# Fitting a minibinder to a DUF2255 family protein

This site asks a binder to satisfy backbone hydrogen-bonding groups while covering aromatic and aliphatic side chains that lie close to charged ones. The target is a DUF2255 family protein from Limosilactobacillus fermentum, and the binder is an 82-residue minibinder. All structures and binding effects here are computed predictions, not experimental findings.

Target sequence: MTWTDEEIKQLEAASTIQNKPFGPDKATFTEDNPVWEVVVDGRLYTRGGNGTASRWYVNGTKNGGHIRLGNQEYAVDYRAVSDPAEVQAVTDAYQARATSAILTW

Starting binder: MKRLLYVFRIPYIGDYEKFKNKILKLLDEFALEPLDIYEEDVELVFKLEIDEEEVEELIEEILKIVSKQIESHPDVIEIEIR

A model of the two together, with the target as the first chain:
């Protein structure tokens, strides 16, 4: 399935989501932690905070999980991105998002 | 030049305390003391009284720190709705 236009708008506005990967039983969540996310061309991405050896990275790519934004919860799969052009596009999106993030009062 | 109160909301990747300490060291270099500093989700939030001219320089330095953090965490994952 793909994210709907309305879901993409909400994800773009939020910056962070709760990430809830499954363990090996594909039923029990191993974590429920916030992650900084970006959207590129209607697709949702995050960046690993503890590198590729992290428990959630290994478990999530094998077992799937959920994400939650506010009261909305979604069943998801995780795909490690290896294409350098795709990685660069996501990197650019993070940098653009950081540039726009400063609030003034 | 007039000092204004700014709210900074800075997203980060990785360890909160390490990121917070990098930002605090930068503020110390500017001789600035933040107000009400805390974490909310994966954003570092604080208030700062600072001159308008100095704030632009500070923002540029903060963005350098954030950019380096992004580059140091190269592992990208797509989250696909099922």
């Amino acid at each position: 399935m793909t994210w709907t236009d309305e879901e993409i708008k909400q994800l773009e506005a939020a910056s962070t989501i709760q990430n809830k990967p499954f363990g090996p039983d594909k039923a029990t969540f191993t974590e429920d932690n916030p992650v900084w996310e970006v959207v590129v061309d209607g697709r949702l991405y995050t960046r690993g905070g503890n590198g590729t050896a992290s428990r959630w990275y290994v478990n999530g790519t094998k077992n799937g999980g959920h994400i939650r934004l506010g009261n909305q919860e979604y069943a998801v799969d995780y795909r490690a991105v290896s294409d350098p052009a795709e990685v660069q596009a996501v990197t650019d999106a993070y940098q653009a998002r950081a540039t726009s993030a400063i609030l003034t009062w | 030049m007039k000092r204004l109160l700014y709210v900074f909301r800075i997203p980060y990747i990785g360890d909160y305390e390490k990121f917070k300490n990098k930002i605090l060291k930068l503020l110390d270099e500017f001789a600035l003391e933040p107000l009400d500093i805390y974490e909310e989700d994966v954003e570092l939030v604080f208030k700062l009284e600072i001159d308008e001219e100095e704030v632009e320089e500070l923002i540029e330095e903060i963005l350098k720190i954030v950019s380096k953090q992004i580059e140091s965490h190269p592992d990208v994952i797509e989250i696909e709705i099922r």

Each variant is built on and compared with the best design so far, which I call the parent sequence. Mutated positions always belong to the binder.

## The fourth strand and the loop leading into it

F to I at position 8, V to M at position 42 and E to M at position 78 together yield a binder predicted to match the parent sequence, which stays. In the fourth strand, methionine 78 gives up salt bridges to target R43 and R79 but keeps the packing and backbone pairing. The charge there may be dispensable.

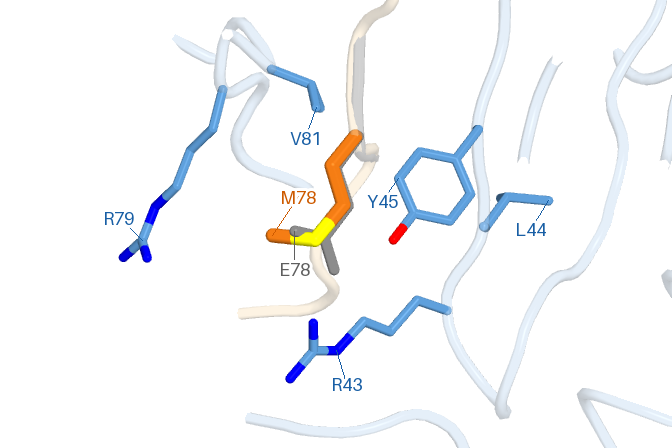
E to M at position 78 near target R43, Y45 and R79, with the old side chain gray, the new one orange and target residues blue. The close-ups each come from a single predicted structure, whose polar contacts are dashed; the text counts only contacts that most of the models share.

Predicted binding under V to T at position 76 is improved, and the mutation is carried forward. Valine in this loop rests against target Y45, R47, V81, V87 and V90. Threonine has nearly the same shape and keeps much of that packing, while adding a hydrogen bond to target R47. That polar partner plausibly explains the gain.

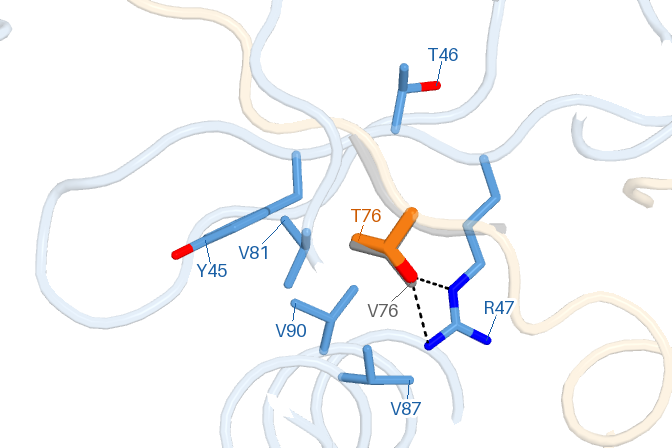
V to T at position 76, with target Y45, R47, V81 and V90.

The prediction for Y to R at position 6, D to N at position 41 and E to N at position 78 is affinity-neutral, so none is kept. Asparagine 41 hydrogen-bonds to target T16. Asparagine 78 trades the salt bridges for hydrogen bonds to target R79 and the L44 backbone, again suggesting that a neutral residue can serve.

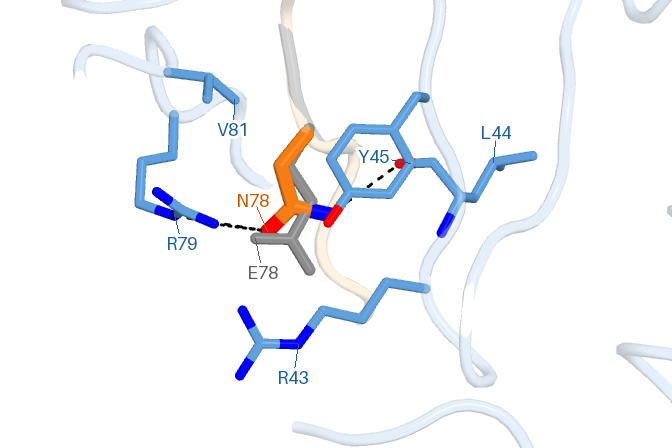
E to N at position 78, with target R43, L44, Y45 and R79.

Following S to G at position 67 and I to A at position 77, the target is expected to be bound worse than by the parent sequence, which stands. Glycine loses the side-chain hydrogen bond to target Q95 and generally destabilizes helices. Alanine keeps the backbone pairing with target T46 but gives up isoleucine's packing, including that against W56, Y57 and Y78. Either loss could be responsible.

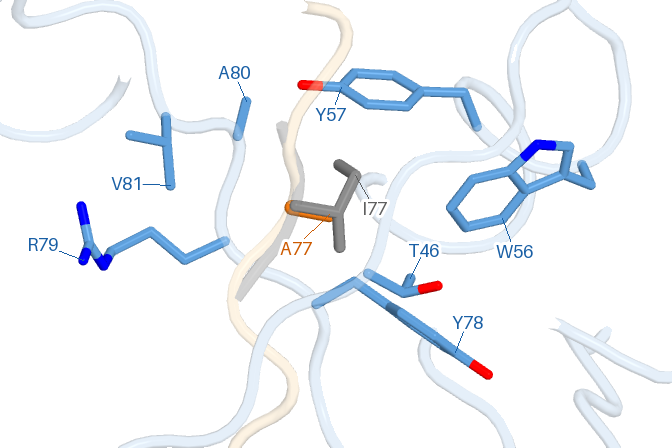
I to A at position 77, with target T46, W56, Y57 and Y78.

D to L at position 75 and I to A at position 77 yield a tighter predicted binder, which becomes the parent sequence. Aspartate 75 lies against target G51 and T52, whereas leucine reaches N50, W56 and Y57. It may be taking over aromatic surface that the shorter residue 77 vacates. Alanine 77 now appears in both a loss and a gain, so its own effect is unresolved.

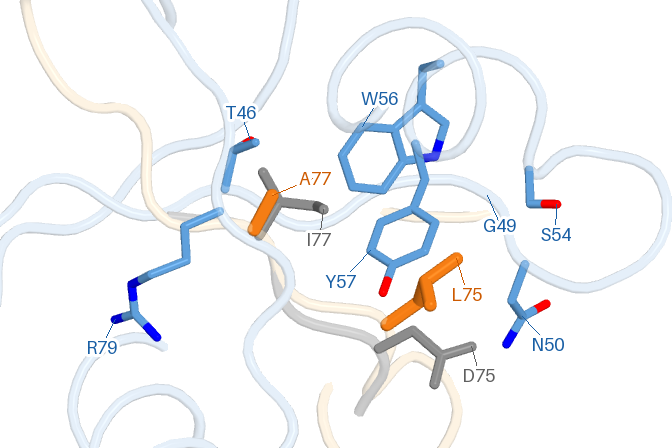
D to L at position 75 and I to A at position 77, with target N50, W56 and Y57.

Modelled binding under K to R at position 20 and E to K at position 80 is preserved, and the parent sequence stays. Position 20 has no lasting contact with the target. Lysine 80 replaces a salt bridge to target R79 with a like-charge approach, yet still pairs with the backbone of target D77, which may matter more.

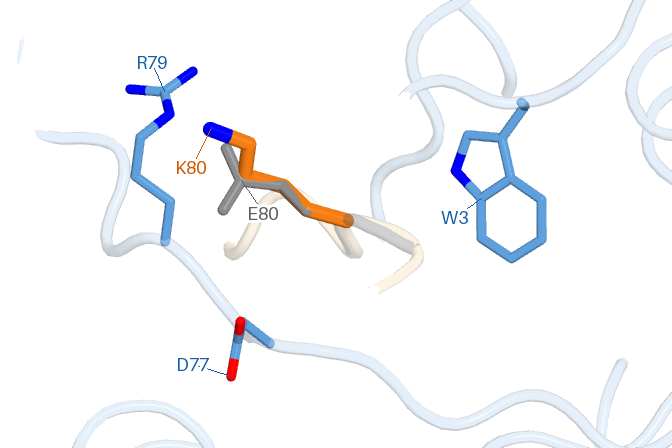
E to K at position 80, with target W3, D77 and R79.

For E to T at position 43, T to W at position 76 and I to V at position 79, the prediction is strongly affinity-reducing, and the variant is dropped. Valine 79 keeps isoleucine's partners, and threonine 43 gains a hydrogen bond to target W36. Tryptophan 76 reaches target T91 and Y94 but loses the hydrogen bond to R47, while binder I13 leaves target W36 and G48. The bulky ring may disturb neighboring packing, though it is not tested alone.

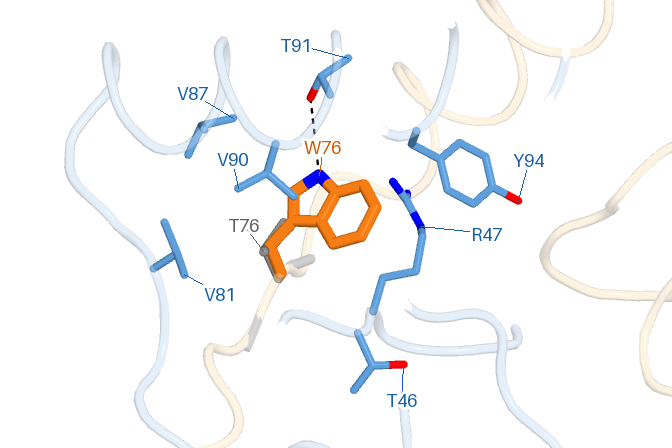
T to W at position 76, with target R47, V90, T91 and Y94.

## The first strand and the charges along the fourth

Following V to E at position 7 and Y to F at position 12, predicted binding is level with the parent sequence, so neither is adopted. Before and after, residue 7 only grazes the target's C-terminal end and residue 12 only brushes target W36, leaving little to gain or lose.

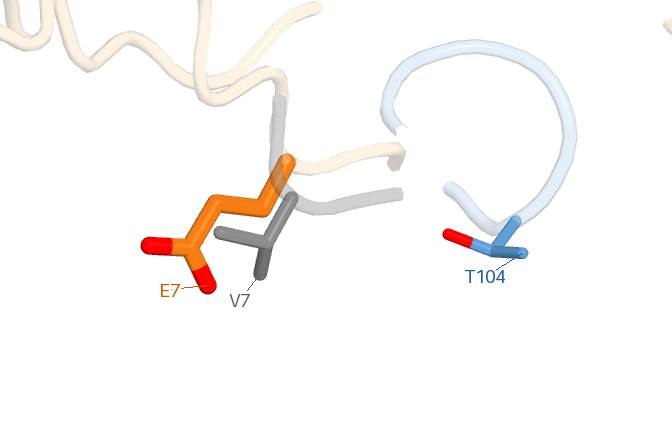
V to E at position 7, with target T104.

L to A at position 4, P to I at position 11 and P to A at position 74 yield a looser predicted binder and are discarded. Alanine 4 largely loses target W105, but that contact also disappears in neutral variants. Isoleucine 11 keeps target W36 and adds S15. The contacts explain little here, although replacing the prolines could loosen the binder's backbone.

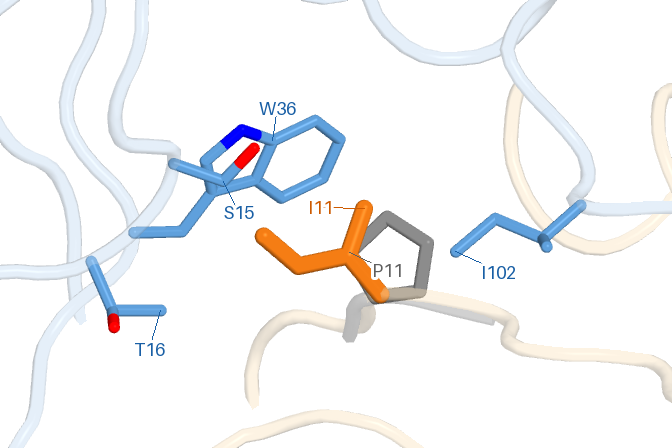
P to I at position 11, with target S15 and W36.

Under E to D at position 78 and I to R at position 81, computed binding is preserved, leaving the parent sequence in place. The shorter acid still reaches target R43 and R79. Like isoleucine, arginine 81 lies against target M1, W3 and Y74, probably using its aliphatic stem. It also forms a salt bridge to target E7, with no net benefit to the variant.

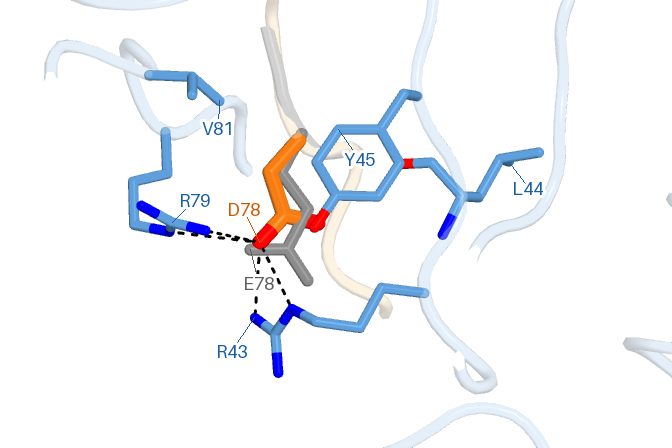
E to D at position 78, with target R43, Y45 and R79.

V to Q at position 7 with E to F at position 78 is predicted to be affinity-neutral and is not kept. Glutamine 7 gains backbone pairing with target T104. Phenylalanine 78 loses the salt bridges but still lies against target R43, Y45 and R79, so even an aromatic ring seems acceptable there.

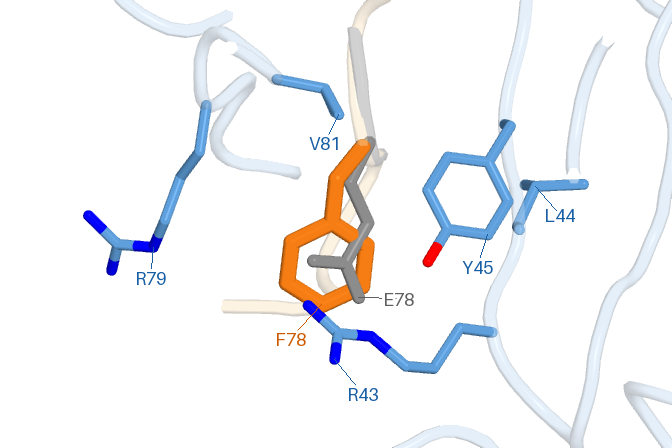
E to F at position 78, with target R43, Y45 and R79.

## The second helix and the surrounding strands and loops

Following Y to L at position 12, I to M at position 62 and S to H at position 72, the target is expected to be bound far worse, and the parent sequence stays. Histidine 72 loses serine's backbone hydrogen bond to target N50, methionine 62 loses a marginal contact with target I102, and residue 12 still skims target W36. Binder I13 also comes away from target W36, R47 and G48. That suggests a displaced loop, but no single mutation can be blamed.

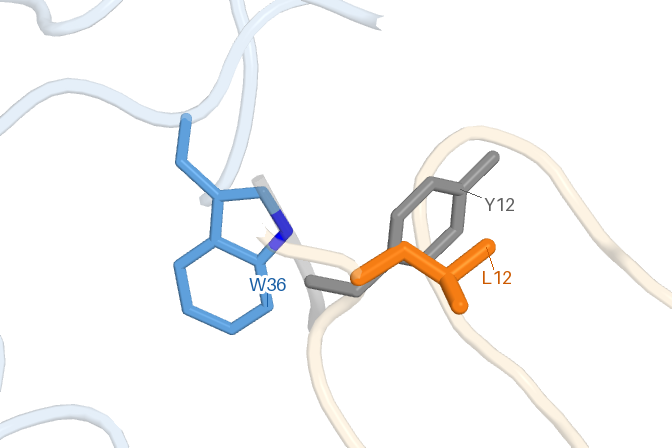
Y to L at position 12, with target W36.

V to E at position 7, applied alone, yields a binder predicted to equal the parent sequence and is not adopted. Like valine, glutamate sits at the fringe of target T104 and W105, where its charge can probably stay solvated. This also suggests that phenylalanine 12, its earlier companion, is roughly neutral.

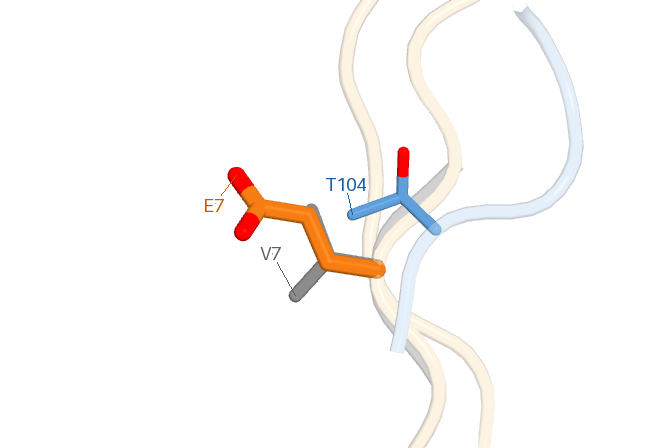
V to E at position 7, with target T104.

Predicted binding under I to V at position 70, E to L at position 80 and R to N at position 82 is preserved, so the parent sequence stands. Valine 70 loses target Q95 but still covers W36, T91 and Y94. Positions 80 and 82 give up salt bridges to target R79 and D77, respectively, while keeping the backbone pairing that seems to hold this strand.

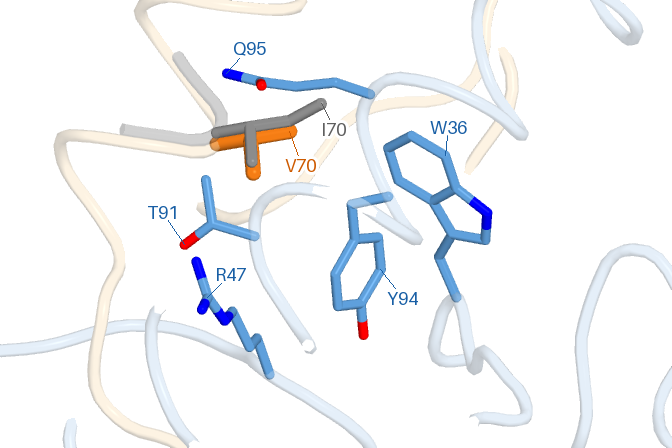
I to V at position 70, with target W36, T91, Y94 and Q95.

For H to W at position 73 and T to Y at position 76, the prediction is a large loss of affinity, and both are rejected. Each position loses its hydrogen bond to target R47. Tyrosine extends to target T91 and Y94, while binder I13 loses target G48 and Y94. The resemblance to the tryptophan 76 variant points to crowding, although a cost from position 73 cannot be excluded.

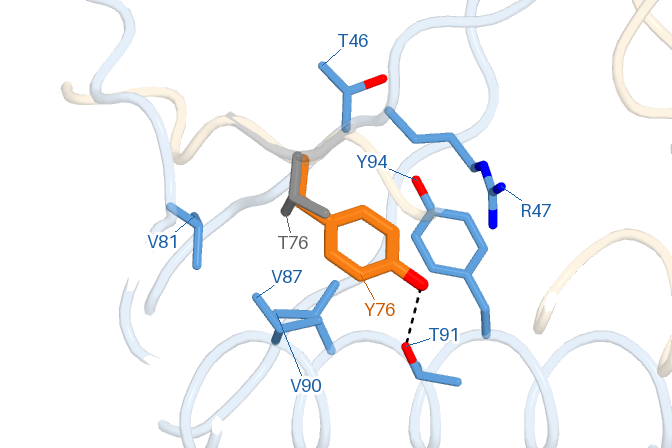
T to Y at position 76, with target R47, V87, T91 and Y94.

Following Y to F at position 12, D to G at position 41 and V to A at position 42, the target is expected to be bound better, and all three enter the parent sequence. Glycine 41 mostly releases target P34. Alanine 42 keeps valine's contacts with target P34, V35 and W36, and swaps packing against T16 for a backbone hydrogen bond to it. Since phenylalanine 12 looks neutral elsewhere, a smaller, more flexible loop is the likelier cause.

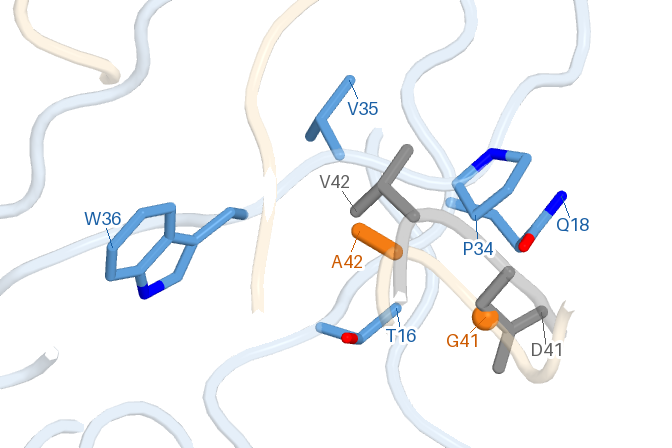
D to G at position 41 and V to A at position 42, with target T16, P34, V35 and W36.

E to D at position 53 yields a binder modelled as equivalent to the parent sequence and is not kept. Neither acid makes a lasting contact with the target from this part of the second helix.

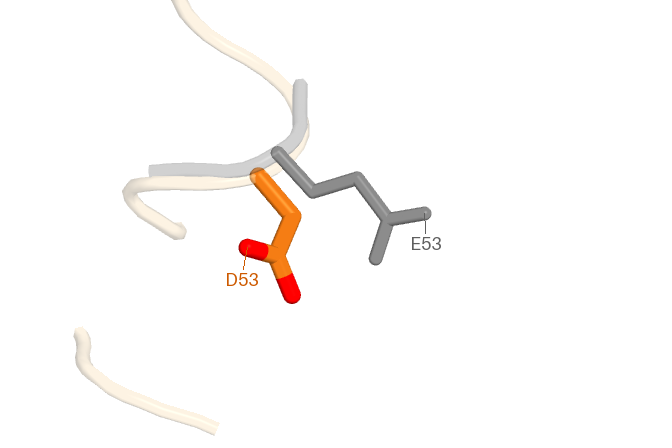
E to D at position 53, with no target residue near enough to be drawn.

## The whole interface

The best design overall is: MKRLLYVFRIPFIGDYEKFKNKILKLLDEFALEPLDIYEEGAELVFKLEIDEEEVEELIEEILKIVSKQIESHPLTAEIEIR

It carries F12, G41, A42, L75, T76 and A77. It is predicted to bind far better than the starting binder, and its interface is modelled with confidence.

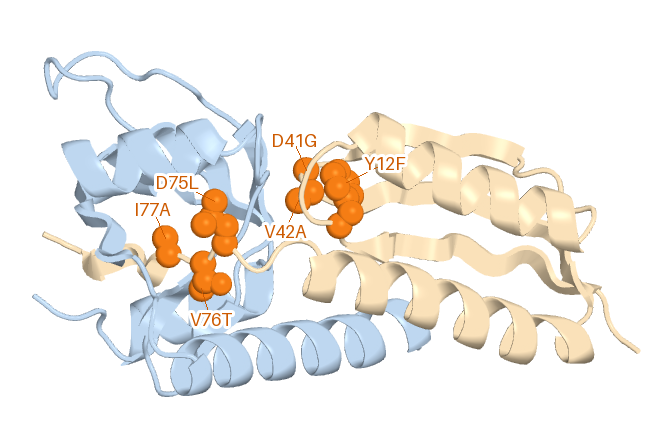
The final complex, with the target pale blue, the binder pale orange and side chains that differ from the start as orange spheres.

The predictions favor a binder whose residues 76 to 82 pair with the target's backbone, with I79 set against target L44, I67, V76 and Y78. Leading into that strand, they favor a small hydrogen-bonding threonine at 76 beside target R47, and leucine 75 combined with alanine 77 over target W56 and Y57. Around target W36, they favor hydrophobic cover from binder P11, I13, V66 and I70, along with small residues at 41 and 42. Salt bridges from positions 78, 80 and 82 appear optional.

The changes to avoid, all inferred from variants with several mutations, are large aromatics at 76, glycine 67 together with alanine 77 while 75 is still aspartate, and possibly replacing prolines 11 and 74. Every large predicted loss also strips target contacts from binder I13, so the predictions favor keeping that loop seated against target W36, R47, G48 and Y94.